Mutations in an antibody Fv against a DUF2171 domain-containing protein

The target was a DUF2171 domain-containing protein from Hyphomicrobiales incertae sedis.

Target sequence: MADNEQDLPIRPGMTVVGSDGADIGTVERIRRDQIILSAEDSDDELQHAIPLDWVERVSDEVQLDRSADEAMEEWEELA

Starting heavy and light chains, each numbered sequentially: VH: EVQLQQSGPELEKPGASVKISCKASGYTFTDYNINWVKQSNGKSLEWIGNILTYSGGTSYNQKFKGRATLTVDKSSSTAYMQLKSLTSEDSAVYYCARFSFGPLIMDYWGQGTTLTVSS VL: DIQMTQSPASLSASVGETVTITCRASKNIDYILAWYQQKQGKSPQLLVYNAKYLAEGVPSRFSGSGSGTQFSLKINSLQPEDFGSYYCQHSGIRESTFGGGTKLEIK

Backbone model:
Amino acid sequence: MADNEQDLPIRPGMTVVGSDGADIGTVERIRRDQIILSAEDSDDELQHAIPLDWVERVSDEVQLDRSADEAMEEWEELA
Amino acid sequence: EVQLQQSGPELEKPGASVKISCKASGYTFTDYNINWVKQSNGKSLEWIGNILTYSGGTSYNQKFKGRATLTVDKSSSTAYMQLKSLTSEDSAVYYCARFSFGPLIMDYWGQGTTLTVSS
Amino acid sequence: DIQMTQSPASLSASVGETVTITCRASKNIDYILAWYQQKQGKSPQLLVYNAKYLAEGVPSRFSGSGSGTQFSLKINSLQPEDFGSYYCQHSGIRESTFGGGTKLEIK
């Protein structure tokens, strides 16, 4: 079934924020059980991945169950 | 063709444990989650939990936490649900379902596994 | 926690009639609401996702609508194969909640 990408609850371009509301990055895509964040928002120009099970709430933004600092300490760096 | 084939009916006694399997085919197993759902009396649907098929991470309905255990075997594309400390209230049909991350829905369901718990 | 209240619990209708089933969420869930159909003796099957989009192969006589806390499933020109049970559902990644279901019987 083809999804209507622009109406999906978790879609490319959405802002990902920590539990504290701080900006973590922007969704590029979902691969397997991870959200892949855009490298354009990264200081080190690398892509990062966060597990989908960190997602606490989805609205206009993807909100995680931990602070932005905690997420960036625990997230996976993609080569 | 996407298919989720569940193991056959189970008959158990109170206090026992059961493990139900869900074999997936027709898609890349690690691209989707597996959810488990209980249906009581042919009516109400209750979500049991979710398992991330790539990492193995799990989330459970509080009602089943501590009694239900979800696992996967990536090499055989099979998900499992173990339910322990059975009571007659666990008699129900149990479904596995493929969970799609984009729309956040269960798009394909197994055929169901009937569990009967009686003394 | 989000509660889903579905009504009616049961409904009788004749072939050719139009029926509407409703679902109310205890909190704003935007459009993140699905409908499932379960025919007698079968597994549930996805019917509508994200409040209004029909799953592949679902006839256009089905339509979903609503957002926020109030949602409806409408079946125009009811056919014999439409009887069975219908469930609404809201899901996040780590939790999911179903409505209580509506049994649609042929009068």
């Amino acid at each position: 079934m083809a999804d209507n990408e622009q109406d999906l609850p978790i879609r490319p371009g959405m802002t990902v924020v920590g539990s504290d509301g701080a900006d973590i990055g922007t969704v590029e895509r979902i691969r397997r059980d991870q959200i892949i964040l855009s490298a354009e928002d990264s200081d080190d120009e690398l892509q990062h991945a966060i597990p989908l099970d960190w997602v606490e709430r989805v609205s206009d933004e993807v909100q995680l169950d931990r602070s932005a600092d905690e997420a960036m300490e625990e997230w996976e760096e993609l080569a | 063709e996407v298919q989720l084939q569940q193991s056959g009916p189970e008959l158990e006694k109170p206090g026992a444990s059961v493990k139900i399997s869900c074999k997936a085919s027709g898609y890349t197993f690690t691209d989707y989650n597996i959810n488990w759902v209980k249906q009581s009396n042919g009516k109400s649907l209750e979500w049991i939990g979710n398992i991330l098929t790539y990492s193995g991470g799990t989330s459970y309905n509080q009602k089943f936490k501590g009694r239900a255990t979800l696992t996967v075997d990536k090499s055989s594309s099979t998900a499992y649900m173990q339910l322990k400390s059975l009571t007659s209230e666990d008699s129900a049909v149990y479904y596995c379902a493929r969970f799609s991350f984009g729309p956040l829905i269960m798009d394909y369901w197994g055929q169901g596994t009937t569990l009967t718990v009686s003394s | 926690d989000i509660q889903m209240t579905q009504s009616p619990a049961s409904l009788s209708a004749s072939v050719g009639e139009t029926v509407t089933i409703t679902c109310r969420a205890s909190k704003n869930i935007d459009y993140i609401l699905a409908w499932y159909q379960q025919k007698q003796g079968k597994s549930p099957q996805l019917l509508v996702y994200n409040a209004k989009y029909l799953a592949e192969g679902v006839p256009s006589r089905f339509s979903g609508s609503g957002s926020g806390t109030q949602f409806s499933l409408k079946i125009n020109s009811l056919q014999p194969e439409d009887f069975g049970s219908y469930y609404c559902q809201h899901s996040g990644i780590r939790e999911s909640t179903f409505g209580g279901g509506t049994k649609l019987e042929i009068k």

All structures, and all judgments of whether binding rose, fell or held steady, came from computation rather than measurement.

The first candidate combined heavy Y54E with light I32V and was predicted to diminish binding greatly. In CDR-H2, heavy Y54 had lain against target R32 and D33, hydrogen bonding to R32 through its side chain and to D33 through its backbone. Light I32, in CDR-L1, had rested on target P9 and V58. The variant could not be placed reliably, but an acid beside target D33 may have been repelled.

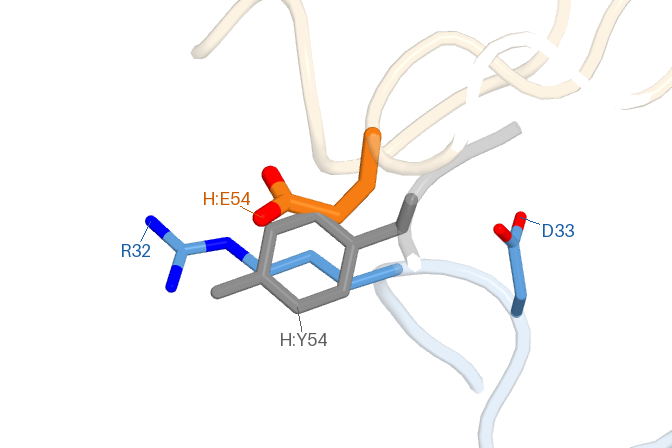
Heavy Y54E near target R32 and D33, with the old side chain gray, the new one orange and target residues blue. Each close-up shows one of several predicted models, with close polar atoms joined by dashes; the text goes by what most predictions agree on, which may be fewer bonds.

Heavy F101Y, in CDR-H3, was predicted to be helpful. The phenylalanine had contacted target I30, R32, D33 and L52, and the tyrosine kept I30 and L52. Heavy L52 now reached target L52, heavy L104 reached target V58, and the backbone of heavy T53 bonded to target D33, although heavy Y54 and S55 lost side-chain hydrogen bonds. The added hydroxyl found no evident partner, so the benefit may have come from better seating of the loops. This became the best design so far.

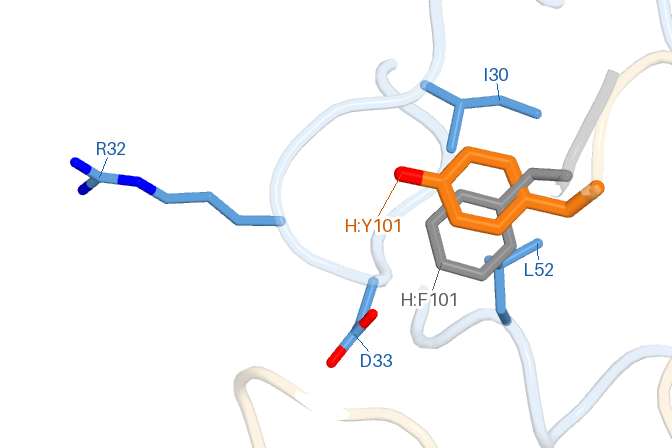
Heavy F101Y with target I30, R32, D33 and L52.

With heavy L52R, Y101L and L104F, predicted affinity fell steeply. Heavy L52 had fitted against target D33, L52 and D53, heavy Y101 against target I30 and L52, and heavy L104 against target P9 and V58. No dependable complex emerged. Changing the size of all these side chains, and charging one, plausibly spoiled the nonpolar fit, and the mutations were dropped.

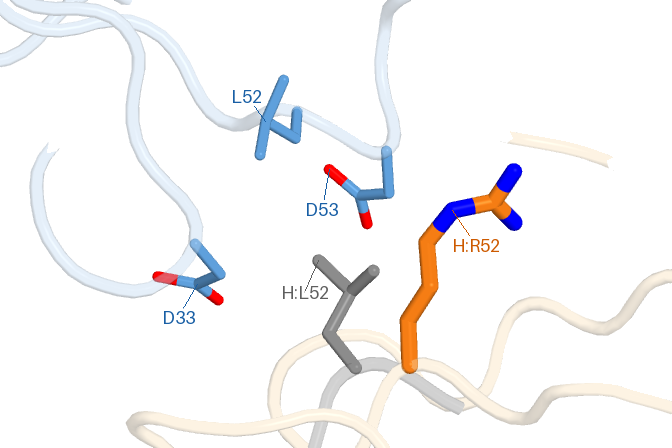
Heavy L52R beside target D33, L52 and D53.

Heavy G102S with light R94K was expected to reduce affinity severely. The backbone of heavy G102 had hydrogen bonded to that of target I10, while light R94, in CDR-L3, had formed salt bridges with target E56 and D65. Lysine preserves the charge and serine adds little bulk, so with no trustworthy model of the complex, the size of the loss went unexplained.

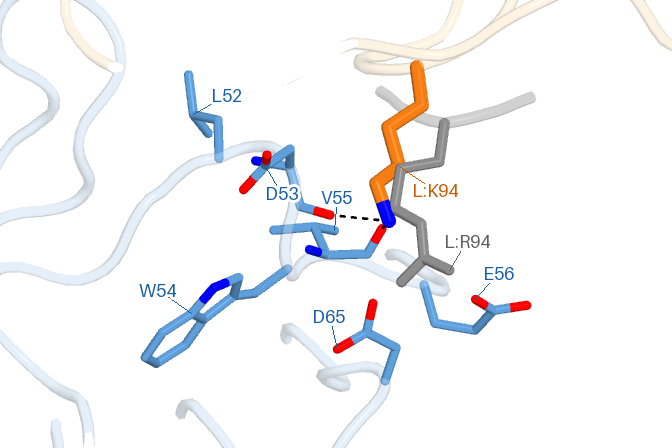
Light R94K among target D53, E56 and D65.

Heavy P103M was predicted to be harmless, though no improvement. The proline had sat against target L8, whereas the methionine only grazed P9. The antibody shifted, bringing heavy L104 onto L8 and allowing backbone hydrogen bonds from heavy T30 and Y101 to target R32 and I10, respectively. Heavy L52 and L104 gave up other contacts. These changes apparently balanced, and the proline stayed.

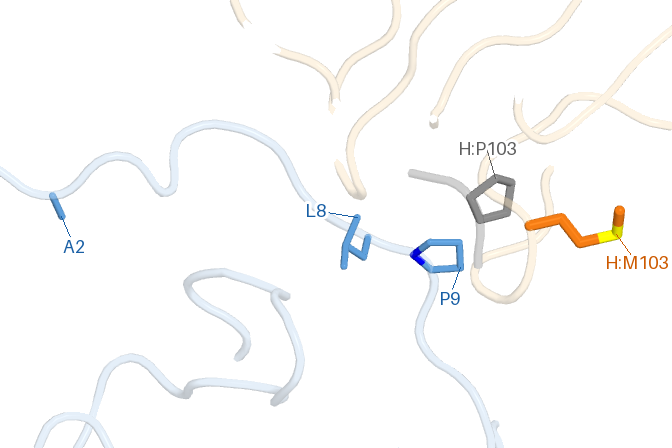
Heavy P103M near target L8 and P9.

The next candidate, heavy Y54G and S55V with light D30I, was predicted to be very harmful. Heavy Y54 had covered target R32 and D33, the backbones of heavy Y54 and S55 had both bonded to D33, and light D30 had only skirted target S59 and D60. The new arrangement was unresolved. Removing the ring while putting a branched, nonpolar valine beside an aspartate may have unsettled CDR-H2.

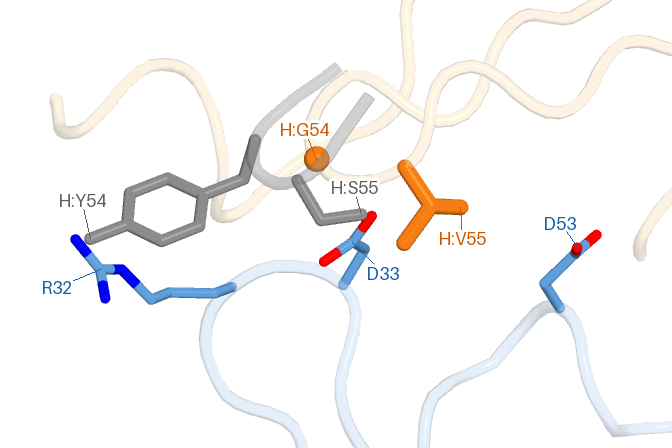
Heavy Y54G and S55V with target R32, D33 and D53.

Predicted affinity dropped sharply on combining heavy Y54K with light Y49I and R94G. Besides replacing the ring over target R32 and D33, this removed a framework tyrosine that had touched target A2 and hydrogen bonded to N4. It also deleted the charge that paired with target E56 and D65. Losing those salt bridges was a plausible cause, although no credible binding mode was found.

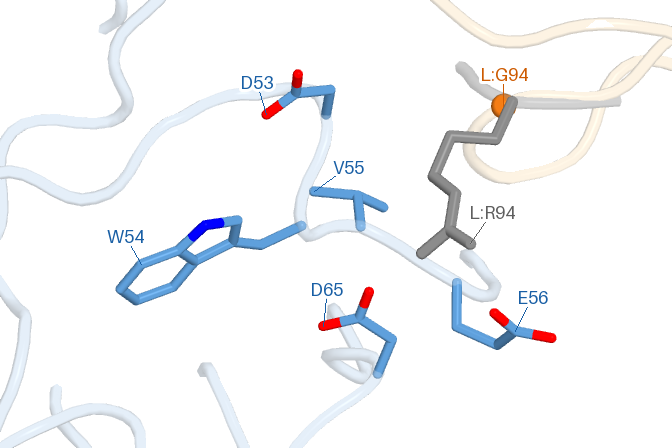
Light R94G, laid onto the earlier design's pose, with target D53, E56 and D65.

Heavy G102S together with light G92L was predicted to diminish binding. In a shifted complex, the serine touched target L8 and bonded to the backbone of D7, replacing the glycine's backbone bond with I10. The leucine, at a CDR-L3 position previously without steady contact, merely brushed target E56, R57 and V58. Heavy Y54 and S55 regained hydrogen bonds, but heavy L52, T53 and P103 lost interactions, which seemingly mattered more.

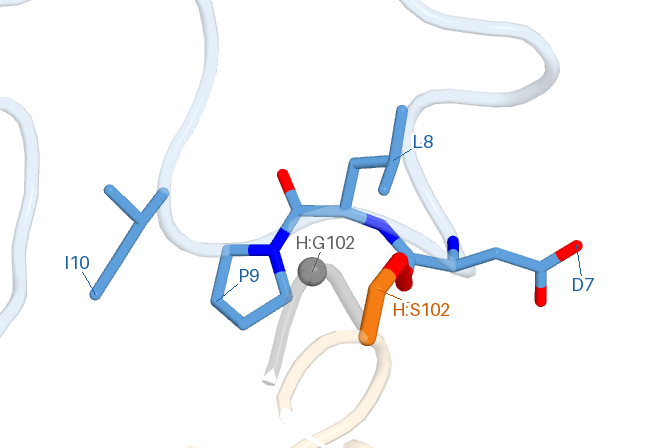
Heavy G102S alongside target D7, L8, P9 and I10.

A candidate carrying heavy D107N with light Y53P and E56G was expected to reduce affinity greatly. Heavy D107 had touched target M1, and light E56 had made no lasting contact. Light Y53, in CDR-L2, had leaned on target N4 and D7 and hydrogen bonded to D7. Proline offers neither an aromatic ring nor a hydroxyl and constrains the backbone, making it a likely contributor, though the complex could not be modelled with confidence.

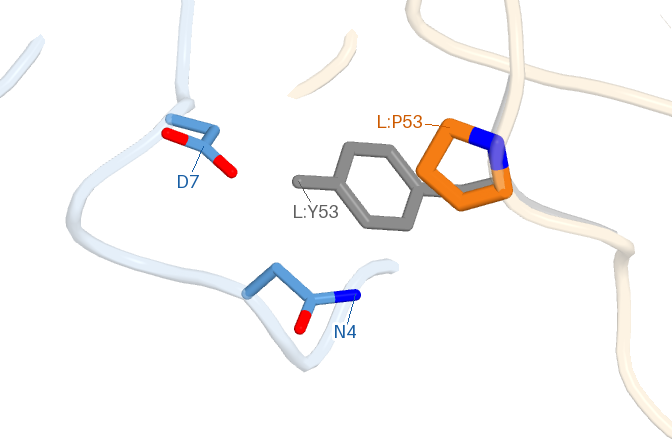
Light Y53P, laid onto the earlier design's pose, near target N4 and D7.

Heavy T30S and G102D, joined by light D30E and E56G, were predicted to be strongly harmful. Heavy T30 and light D30 had made only glancing contacts, and light E56 no steady one. Heavy G102, however, had bonded to the backbone of target I10. No reliable structure resulted, but an aspartate there would bring negative charge close to an acidic stretch of the target that includes E5 and D7.

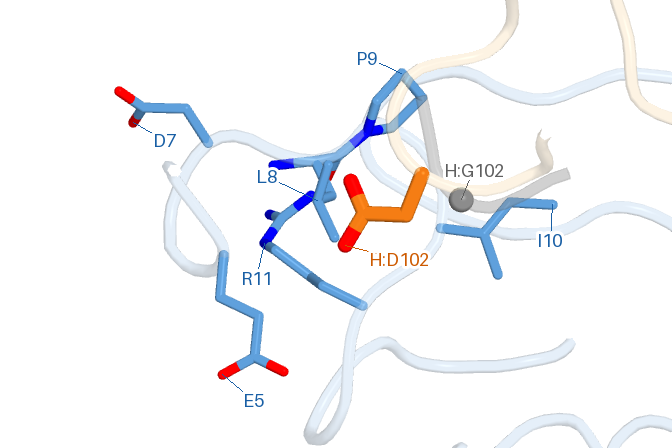
Heavy G102D, laid onto the earlier design's pose, with target E5, D7 and I10.

For heavy D107K with light Y53W, A55L and I93V, predicted affinity again fell far. Heavy D107 and light A55 had been near target M1, light Y53 had bonded to target D7, and light I93 had nestled against target I10, L52 and V55. The variant's position was uncertain. Larger residues may have crowded the target's N-terminus while valine underfilled the hydrophobic patch. The best design so far still carried only heavy F101Y.

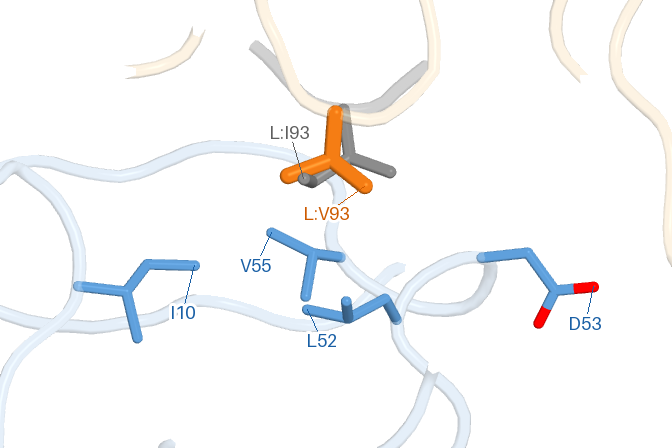
Light I93V against target I10, L52 and V55.

Heavy G57R and T58H were predicted to leave binding about the same. Both CDR-H2 positions had been in faint contact with target D53. The histidine remained so, while the arginine lay against target P51 and formed a salt bridge with D53. Elsewhere, heavy S55 gained a hydrogen bond to target D33 as heavy T53 lost one, and light I93 exchanged target I10 for D53. An ion pair at the rim may repay little more than its desolvation cost. Neither mutation was kept.

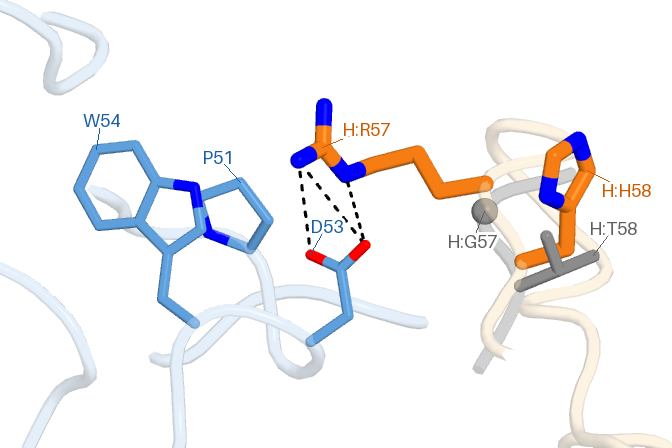
Heavy G57R and T58H near target P51 and D53.

Heavy T53K with light Y49N, R94T and E95L was predicted to diminish binding drastically. Heavy T53 had bonded through its backbone to target D33, light Y49 had engaged target A2 and N4, and light E95 had just reached target E56. No convincing complex was obtained. Threonine could not replace the salt bridges from light R94 to target E56 and D65, so a poor result again accompanied the loss of that charge.

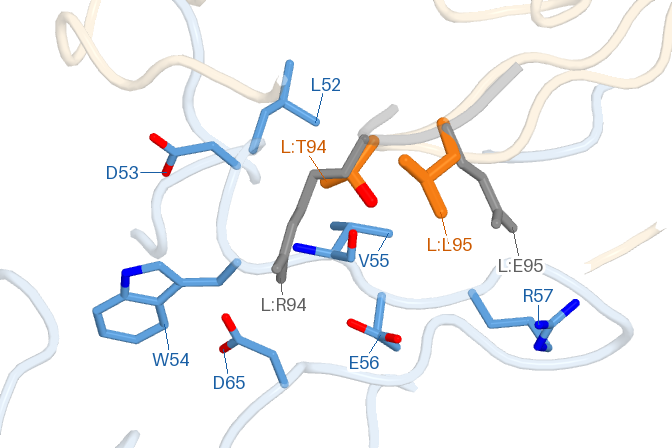
Light R94T and E95L, laid onto the earlier design's pose, with target D53, E56 and D65.

Light G92L paired with light R94K was predicted to boost binding. The leucine settled onto target V58, where glycine had offered nothing, although heavy L104 left V58 and heavy L52 and D107 also lost contacts. The lysine retained the salt bridges with target E56 and D65 and added a hydrogen bond to the backbone of D53. Each mutation had fared badly alongside heavy G102S, but together they appeared to add nonpolar contact while preserving charge pairing. Both entered the best design so far.

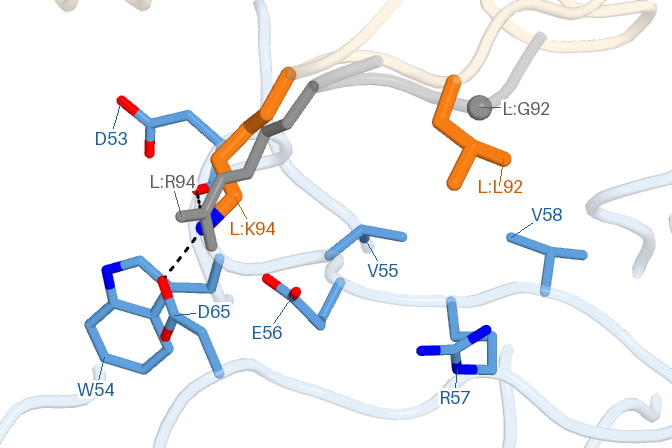
Light R94K and G92L with target D53, E56, V58 and D65.

On that background, heavy Y54G and G102S were predicted to be very harmful. Heavy Y54 had still rested on target R32 and D33, while heavy G102 now only skimmed target L8, P9 and I10. Losing the ring's surface may have counted, but without a dependable structure the effects of the mutations could not be separated.

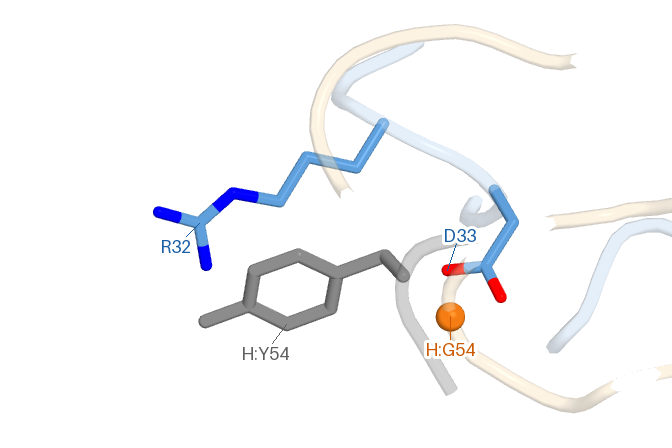
Heavy Y54G beside target R32 and D33.

When heavy G102S was combined with light I32V, predicted affinity fell markedly. The serine went beyond the glycine's faint contacts to bond with the backbone of target D7, but the shorter valine lost target P9 and scarcely reached V58. Heavy P103 left target L8, light N50 left P9, and light Y53 lost its hydrogen bond to D7. New interactions, including a salt bridge from light D30 to target R57, apparently did not make up for the looser hold on this segment.

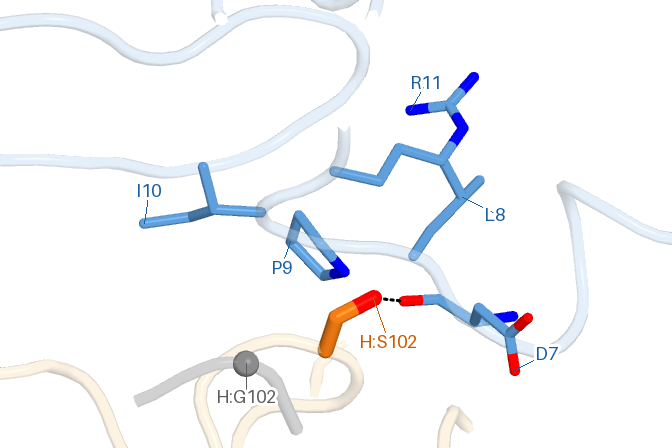
Heavy G102S with target D7, L8, P9 and I10.

Heavy N33G, Y54G and G57S were expected to enhance affinity. Heavy G33, in CDR-H1, gave up the asparagine's marginal contacts, and heavy G54 only brushed target D33, but heavy S57 turned a faint contact with target D53 into a hydrogen bond. Heavy S55 bonded to D33, and heavy Y101 spread onto target R32 and D33, perhaps using the space freed nearby. Light Y53 lost its bond to target D7, and light I93 left target V55. The ring at heavy position 54 was thus dispensable in this company, and the whole set passed into the best design so far.

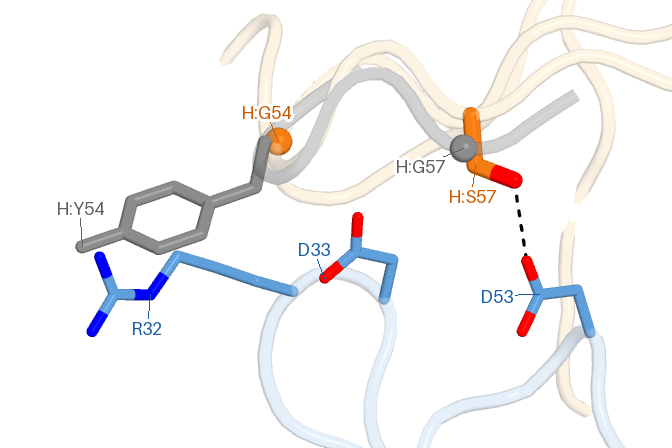
Heavy Y54G and G57S with target R32, D33 and D53.

Heavy G102S and P103R with light I29V and I32V were predicted to be helpful. The serine kept the glycine's backbone hydrogen bond with target I10 and added contact with L8, which the arginine also touched, as the proline had. Light V32 held target V58 but not P9, and light position 29 remained without steady contact. Unlike in the earlier resolved complexes containing it, heavy S102 paired with I10 instead of D7. Replacing the neighboring proline may have allowed this, though no candidate isolated the effect. All these mutations were retained.

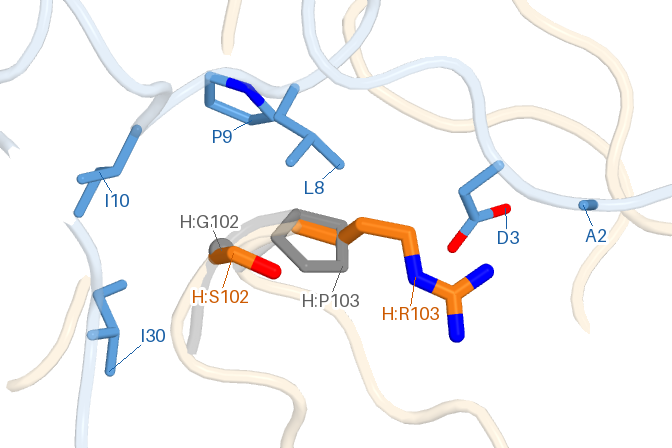
Heavy G102S and P103R near target L8, P9 and I10.

That design was the best overall, with a confidently modelled interface and predicted binding far better than at the start. It carried heavy N33G, Y54G, G57S, F101Y, G102S and P103R, and light I29V, I32V, G92L and R94K.

Final sequences: VH: EVQLQQSGPELEKPGASVKISCKASGYTFTDYGINWVKQSNGKSLEWIGNILTGSGSTSYNQKFKGRATLTVDKSSSTAYMQLKSLTSEDSAVYYCARFSYSRLIMDYWGQGTTLTVSS VL: DIQMTQSPASLSASVGETVTITCRASKNVDYVLAWYQQKQGKSPQLLVYNAKYLAEGVPSRFSGSGSGTQFSLKINSLQPEDFGSYYCQHSLIKESTFGGGTKLEIK

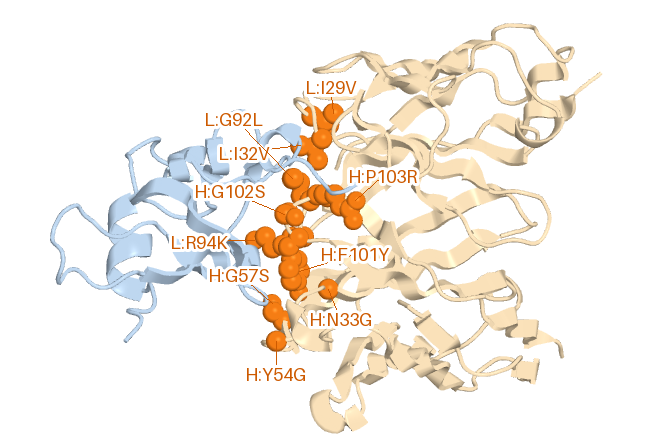
The whole final complex, with the target pale blue, the antibody pale orange and side chains that differ from the start as orange spheres.

The predictions favored a binder that covered the target's nonpolar residues and answered the acids around them. Tyrosine at heavy 101, the only mutation to help when tested alone, lay across target I30, R32, D33 and L52. Aliphatic side chains supplied much of the remaining fit, with heavy L104 on target P9, I10 and V58, light V32 and L92 on V58, and light I93 on target L52. Heavy S102 and R103 covered target L8, with backbone pairing between S102 and target I10.

Around the acids, the models favored small hydrogen-bonding residues in CDR-H2, with heavy G54 and S55 at target D33, heavy S57 at target D53, and heavy L52 lying against both. Light 94 was best kept positive, its lysine pairing with target D65. Light Y49, N50 and Y53 engaged target D7, and light D30 formed a salt bridge with target R57.

Although the evidence came from combined mutations, the predictions argued against neutralizing light 94, placing acids at heavy 54 or 102, replacing the light-chain tyrosines near target D7, or reshaping the hydrophobic contacts all at once. They also favored judging mutations with their partners, since heavy Y54G and G102S and light I32V, G92L and R94K each appeared in a poorer candidate before becoming part of the best.